Mutating a minibinder against an Actinomycetes cupin domain-containing protein

The target was a cupin domain-containing protein from Actinomycetes, possibly a single domain of it.

Target sequence: MDASDGRRTAVYRIEAQPGEPRLSEAHMPRTAEHLMIGAGRALAGPAGEPVELGPGDYLTHPGDAPHVFQALEPGTSAVIVMEHR

Starting binder sequence: LSLFEMIAFLIILIFQRAKKSGEKSFEIDFEFEDEGIYIYARGRFRTLEDVKKFLEKIRRKLEEASQ

All structures and binding changes described here were predicted by computation, and none was measured.

The first candidate carried D29E, in the binder's first strand, where D29 made backbone hydrogen bonds with target T9. Predicted affinity was essentially unchanged, and the starting design remained the parent. The glutamate kept those bonds, added a backbone bond to target R7 and rested against target R8, so extra contacts alone brought no clear gain.

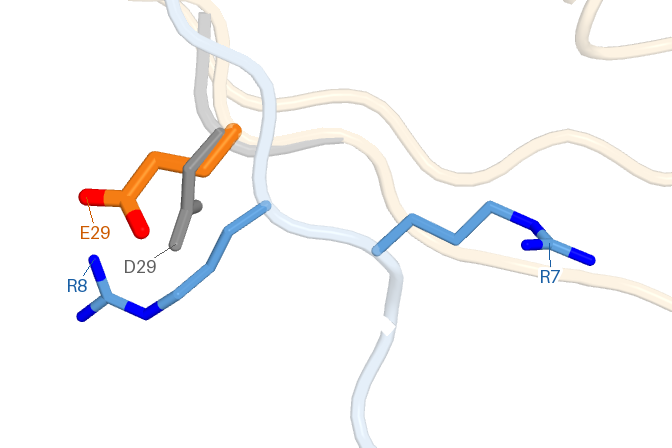
D29E is shown near target R7 and R8, with the old side chain in gray, the new one in orange and target residues in blue. Only one of the repeated predictions is pictured each time, with dashes for its possible hydrogen bonds; only those that persist from model to model count as bonds in the text.

E35R reversed the charge of a binder loop residue that formed a salt bridge with target R13. The candidate came out level in the prediction and was not kept. The arginine lay against R13 despite their like charges, suggesting that this salt bridge contributed little.

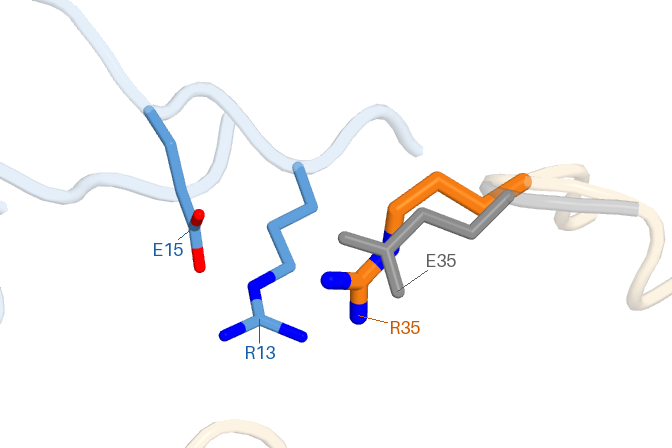
E35R is shown with target R13 and E15.

D34F changed the neighboring strand residue, which both leaned on target R13 and formed a salt bridge with it. This mutation was computed to be unfavorable. The phenylalanine touched target R13 and E15, but the salt bridge was gone, and binder M6, I7 and L10 each lost some contact with the target. An aromatic ring apparently could not replace the charge pairing.

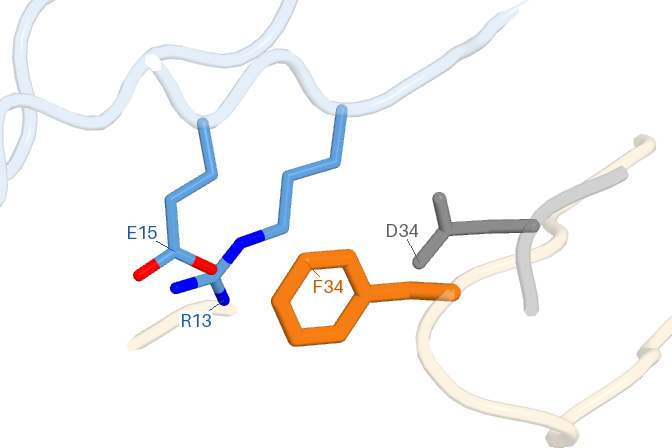
D34F is shown with target R13 and E15.

I7P altered the binder's first helix, where I7 sat against target V11. Predicted affinity decreased sharply. The candidate could not be placed reliably on the target, so its contacts were unknown. Proline lacks the backbone NH needed for helical hydrogen bonding and may have distorted the helix.

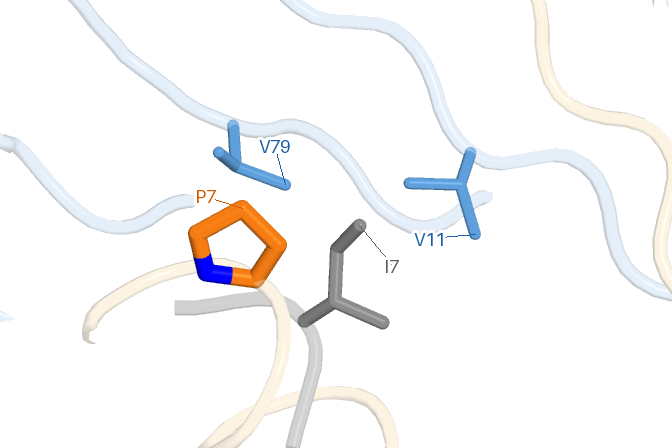
I7P is shown with target V11 and V79.

E23Y replaced a binder loop glutamate that was salt-bridged to target R7. The candidate underperformed the parent in silico. The tyrosine only grazed R7, and binder D29 lost a backbone hydrogen bond to target T9. Removing the arginine's acidic partner was the likely cost.

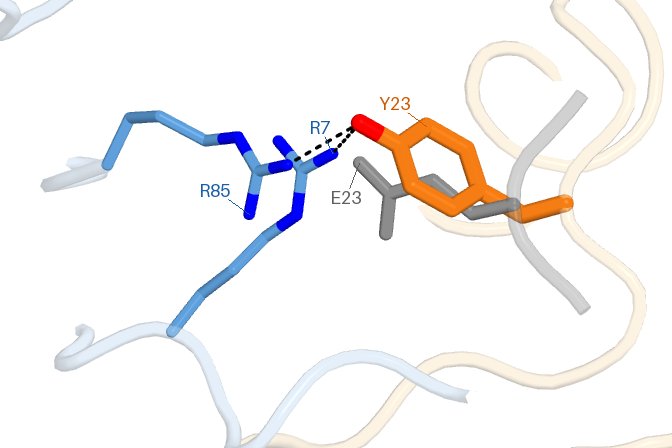
E23Y is shown with target R7 and R85.

M6L changed a helix residue nestled among target M36, G38, A78 and V79. It was predicted to weaken binding. Leucine no longer reached A78, and hydrogen bonds from binder R17 to target Y58 and from binder D29 to target T9 were lost. Methionine's longer, unbranched chain probably fitted this nonpolar patch better.

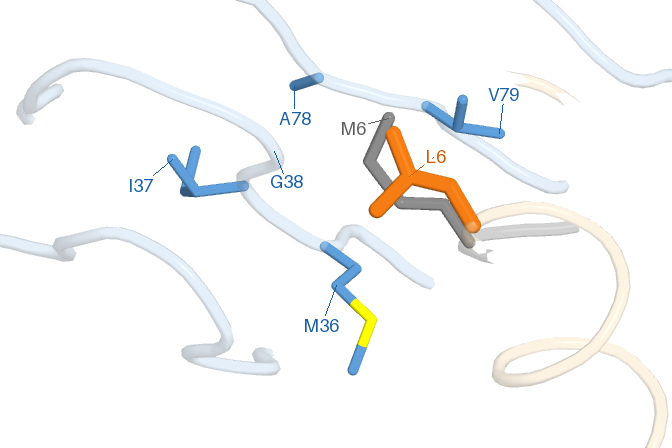
M6L is shown with target M36, I37, G38, A78 and V79.

I28D put a charge in the binder's first strand, where isoleucine had contacted target T9. The prediction showed little difference, and the parent was retained. The aspartate hydrogen-bonded to T9 and touched target R7, while binder L10 lost contact with target H34, and binder R17 and D29 lost hydrogen bonds. These gains and losses may have offset each other.

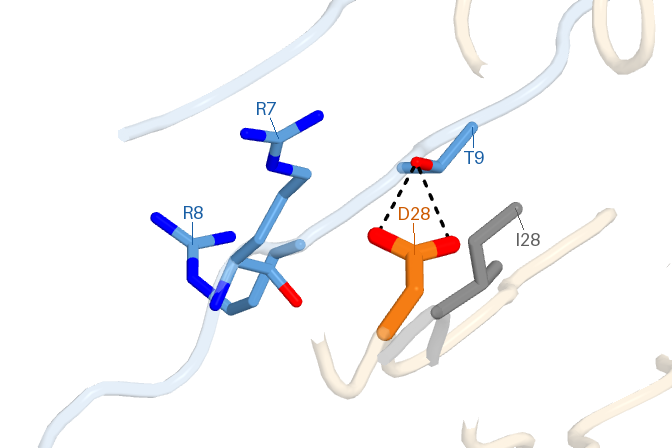
I28D is shown with target R7, R8 and T9.

F9D replaced a helix phenylalanine that lay across target M36 and Y58. This candidate came out behind in the prediction. The aspartate still met M36 but not Y58, and new contacts from binder L1 to target G56 and binder E27 to target G6 did not compensate. A small, charged group was probably a poor cover for this largely nonpolar surface.

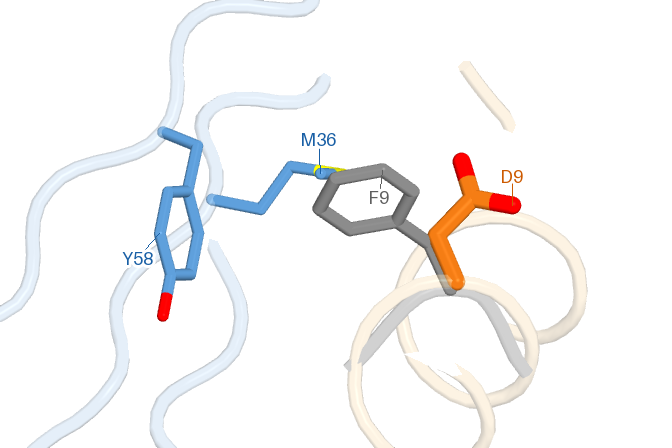
F9D is shown with target M36 and Y58.

R17K changed a helix arginine that hydrogen-bonded to target Y58 but also sat near the positively charged target R85. Predicted affinity increased, and this candidate became the parent. The lysine made only glancing contact with target H34, Y58 and T60, and was no longer close to R85. Relief of that repulsion plausibly outweighed the lost hydrogen bond.

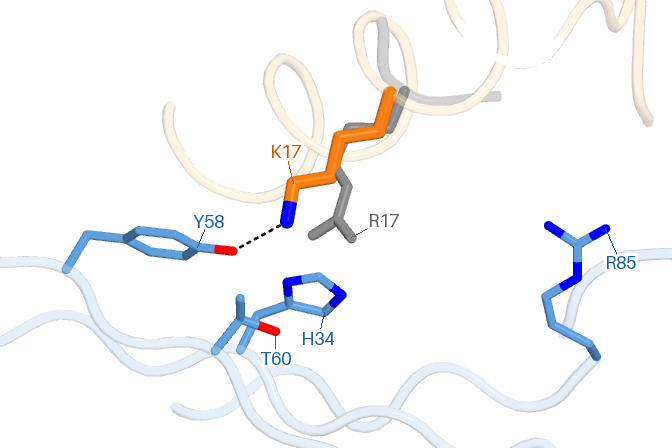
R17K is shown with target H34, Y58, T60 and R85.

D29E was then tried on the R17K parent, in which D29 made backbone hydrogen bonds with target R7 and T9. Here it was computed to be unfavorable. The glutamate gained a salt bridge with target R8, but lost the backbone bond to R7 and part of the bonding to T9. Binder E35 also lost its salt bridge with target R13. Backbone pairing may have been worth more than the new charge pair, and the same mutation had been neutral when it left that pairing intact.

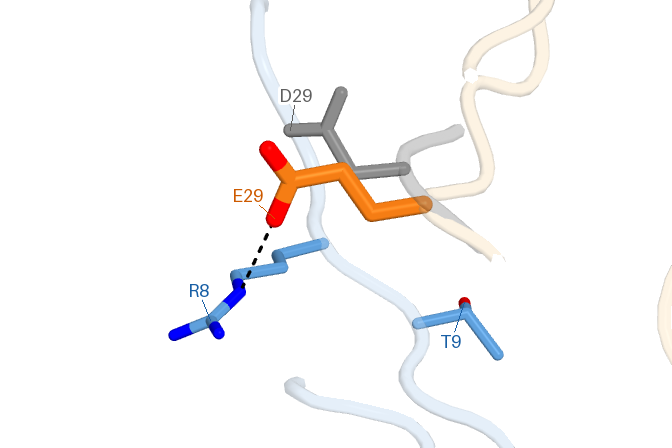
D29E is shown with target R8 and T9, with the old binder laid onto the new pose.

D34S put a small, neutral side chain in place of the aspartate that paired with target R13. The candidate underperformed in silico. Serine hydrogen-bonded to R13, while binder F26 lost contact with target R7 and binder D29 lost some backbone bonding. As with phenylalanine, the missing negative charge was a likely cause.

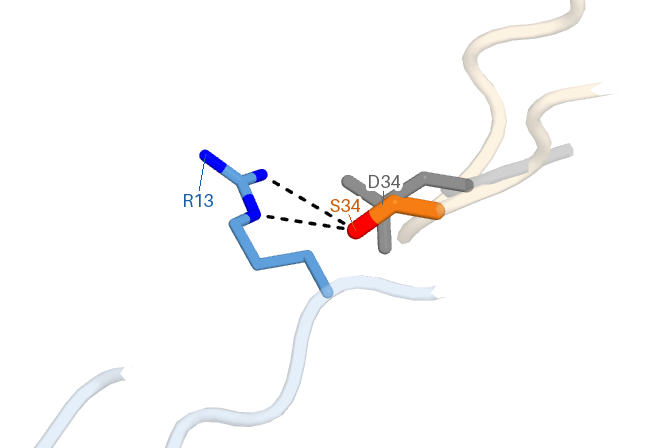
D34S is shown with target R13.

D34K gave a positive charge to that same salt-bridge partner of target R13. It was predicted to weaken binding greatly. The lysine lay against R13, like charge beside like charge. Binder L1 lost its backbone bond to target G38, and binder M6 and I28 lost contact with target A78 and T9, respectively. The series suggested that removing the attraction at position 34 was costly and turning it into repulsion was costlier still.

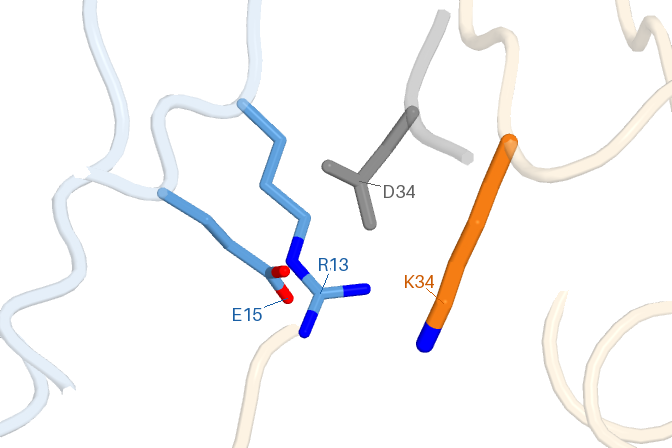
D34K is shown with target R13 and E15, with the old binder laid onto the new pose.

I28V shortened the strand residue that rested on target T9. The candidate outperformed the parent in silico, making R17K/I28V the new parent. Valine only brushed target R7 and T9, but R44, in the binder's second strand, gained a salt bridge with target D5. The smaller residue, still well suited to a strand, may have let the binder settle differently. Aspartate, also smaller but charged and less suited to a strand, had brought no such gain.

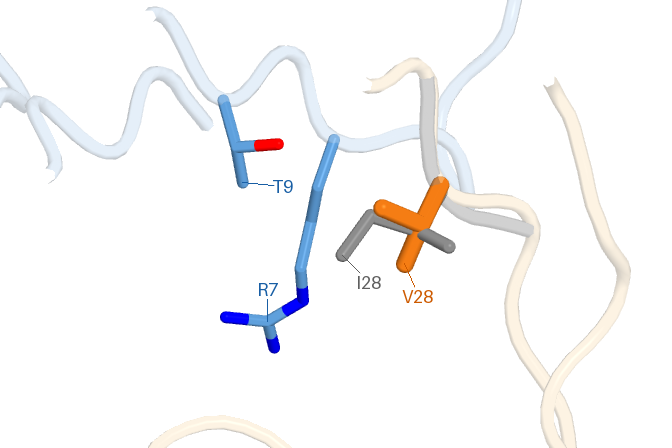
I28V is shown with target R7 and T9.

A18W enlarged a helix alanine that scarcely reached target R7. This candidate came out far behind in the prediction. Tryptophan made fuller contact with R7, but the salt bridge from binder R44 to target D5 disappeared, as did a backbone bond from binder D29 to target T9. The position may have been suited specifically to a small, nonpolar residue.

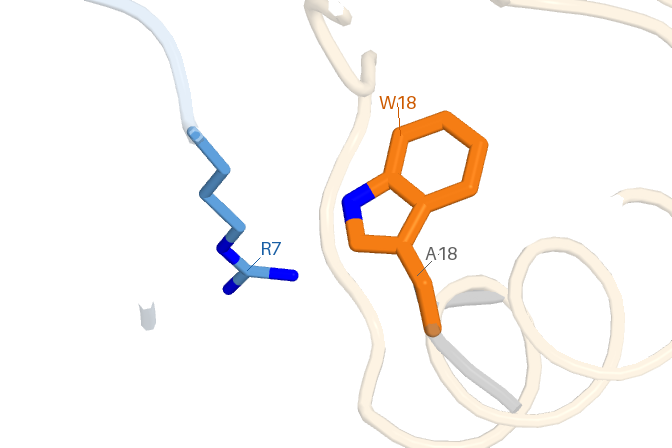
A18W is shown with target R7.

I14V trimmed a helix residue in contact with target H34, V81 and E83. The mutation was computed to be strongly unfavorable. Valine no longer reached V81, binder D29 lost some backbone bonding, and binder R44 lost its salt bridge. A new salt bridge from binder K17 to target E83 did not make up the difference. Isoleucine's extra carbon probably helped seat the helix against V81.

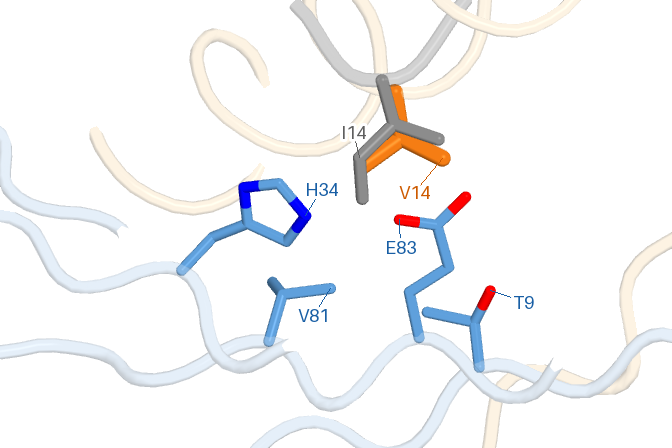
I14V is shown with target T9, H34, V81 and E83.

L1M changed the binder's first residue, which touched target M36 and made a backbone hydrogen bond with target G38. Predicted affinity stayed about the same, and the mutation was not carried forward. Methionine preserved both interactions, suggesting that either hydrophobic side chain could serve.

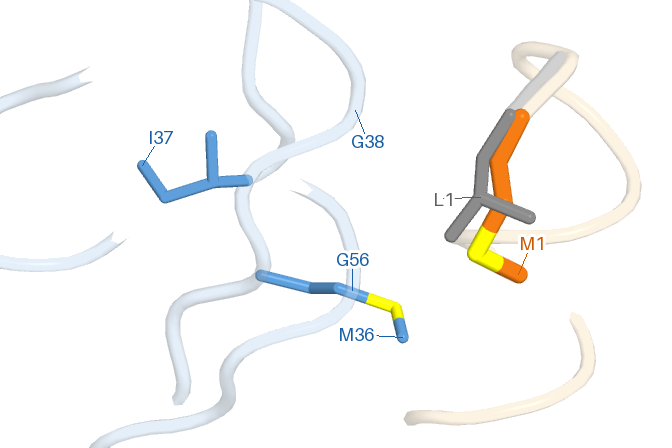
L1M is shown with target M36, I37, G38 and G56.

A18S added a hydroxyl to the helix alanine at the fringe of target R7. Predicted affinity decreased steeply. Serine's contact with R7 was just as faint, so the contacts did not explain the result. Since both a bulky and a small polar replacement fared badly, alanine may have supported the binder's own fold.

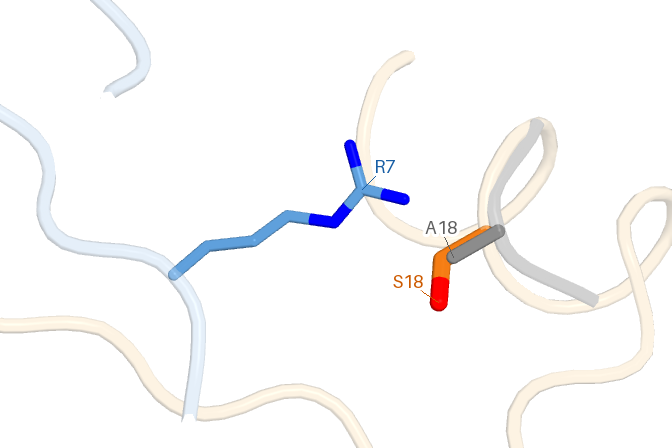
A18S is shown with target R7.

The best design overall carried R17K/I28V. It came out far ahead of the starting design in the prediction, and its interface was modelled with confidence.

Final binder sequence: LSLFEMIAFLIILIFQKAKKSGEKSFEVDFEFEDEGIYIYARGRFRTLEDVKKFLEKIRRKLEEASQ

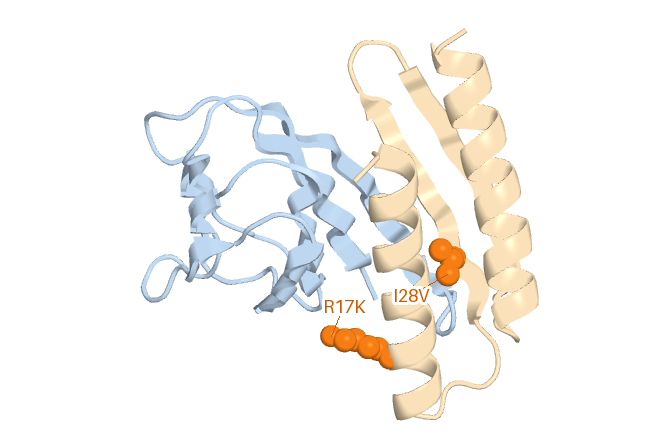
The whole final complex is shown with the target in pale blue, the binder in pale orange and the side chains that differ from the start as orange spheres.

The predictions favored a binder that laid a hydrophobic helix across the target's strands. Binder M6, F9, L10, L13 and I14 covered the surface around target M36, Y58, V79 and V81, while binder I7 met target V11. Methionine at 6, phenylalanine at 9 and isoleucine at 14 were preferred to the replacements tried, even conservative ones at 6 and 14. Alongside the helix, binder E27, D29 and E31 paired their backbones with the target stretch from D5 to V11, and binder F30 and F32 covered V11.

Around this core, the predictions favored complementary charges: acidic residues at binder 23 and 34 facing target R7 and R13, and possibly binder R44 facing target D5, although R44 itself was never mutated. They also preferred lysine to arginine at binder 17, valine at 28 and alanine at 18, while positions 1 and 35 tolerated the changes tried. The changes they disfavored were proline in the helix, shorter or charged side chains on its nonpolar face, a bulky or polar residue at 18, loss of backbone pairing at 29, and a neutral or especially a positive residue at 34.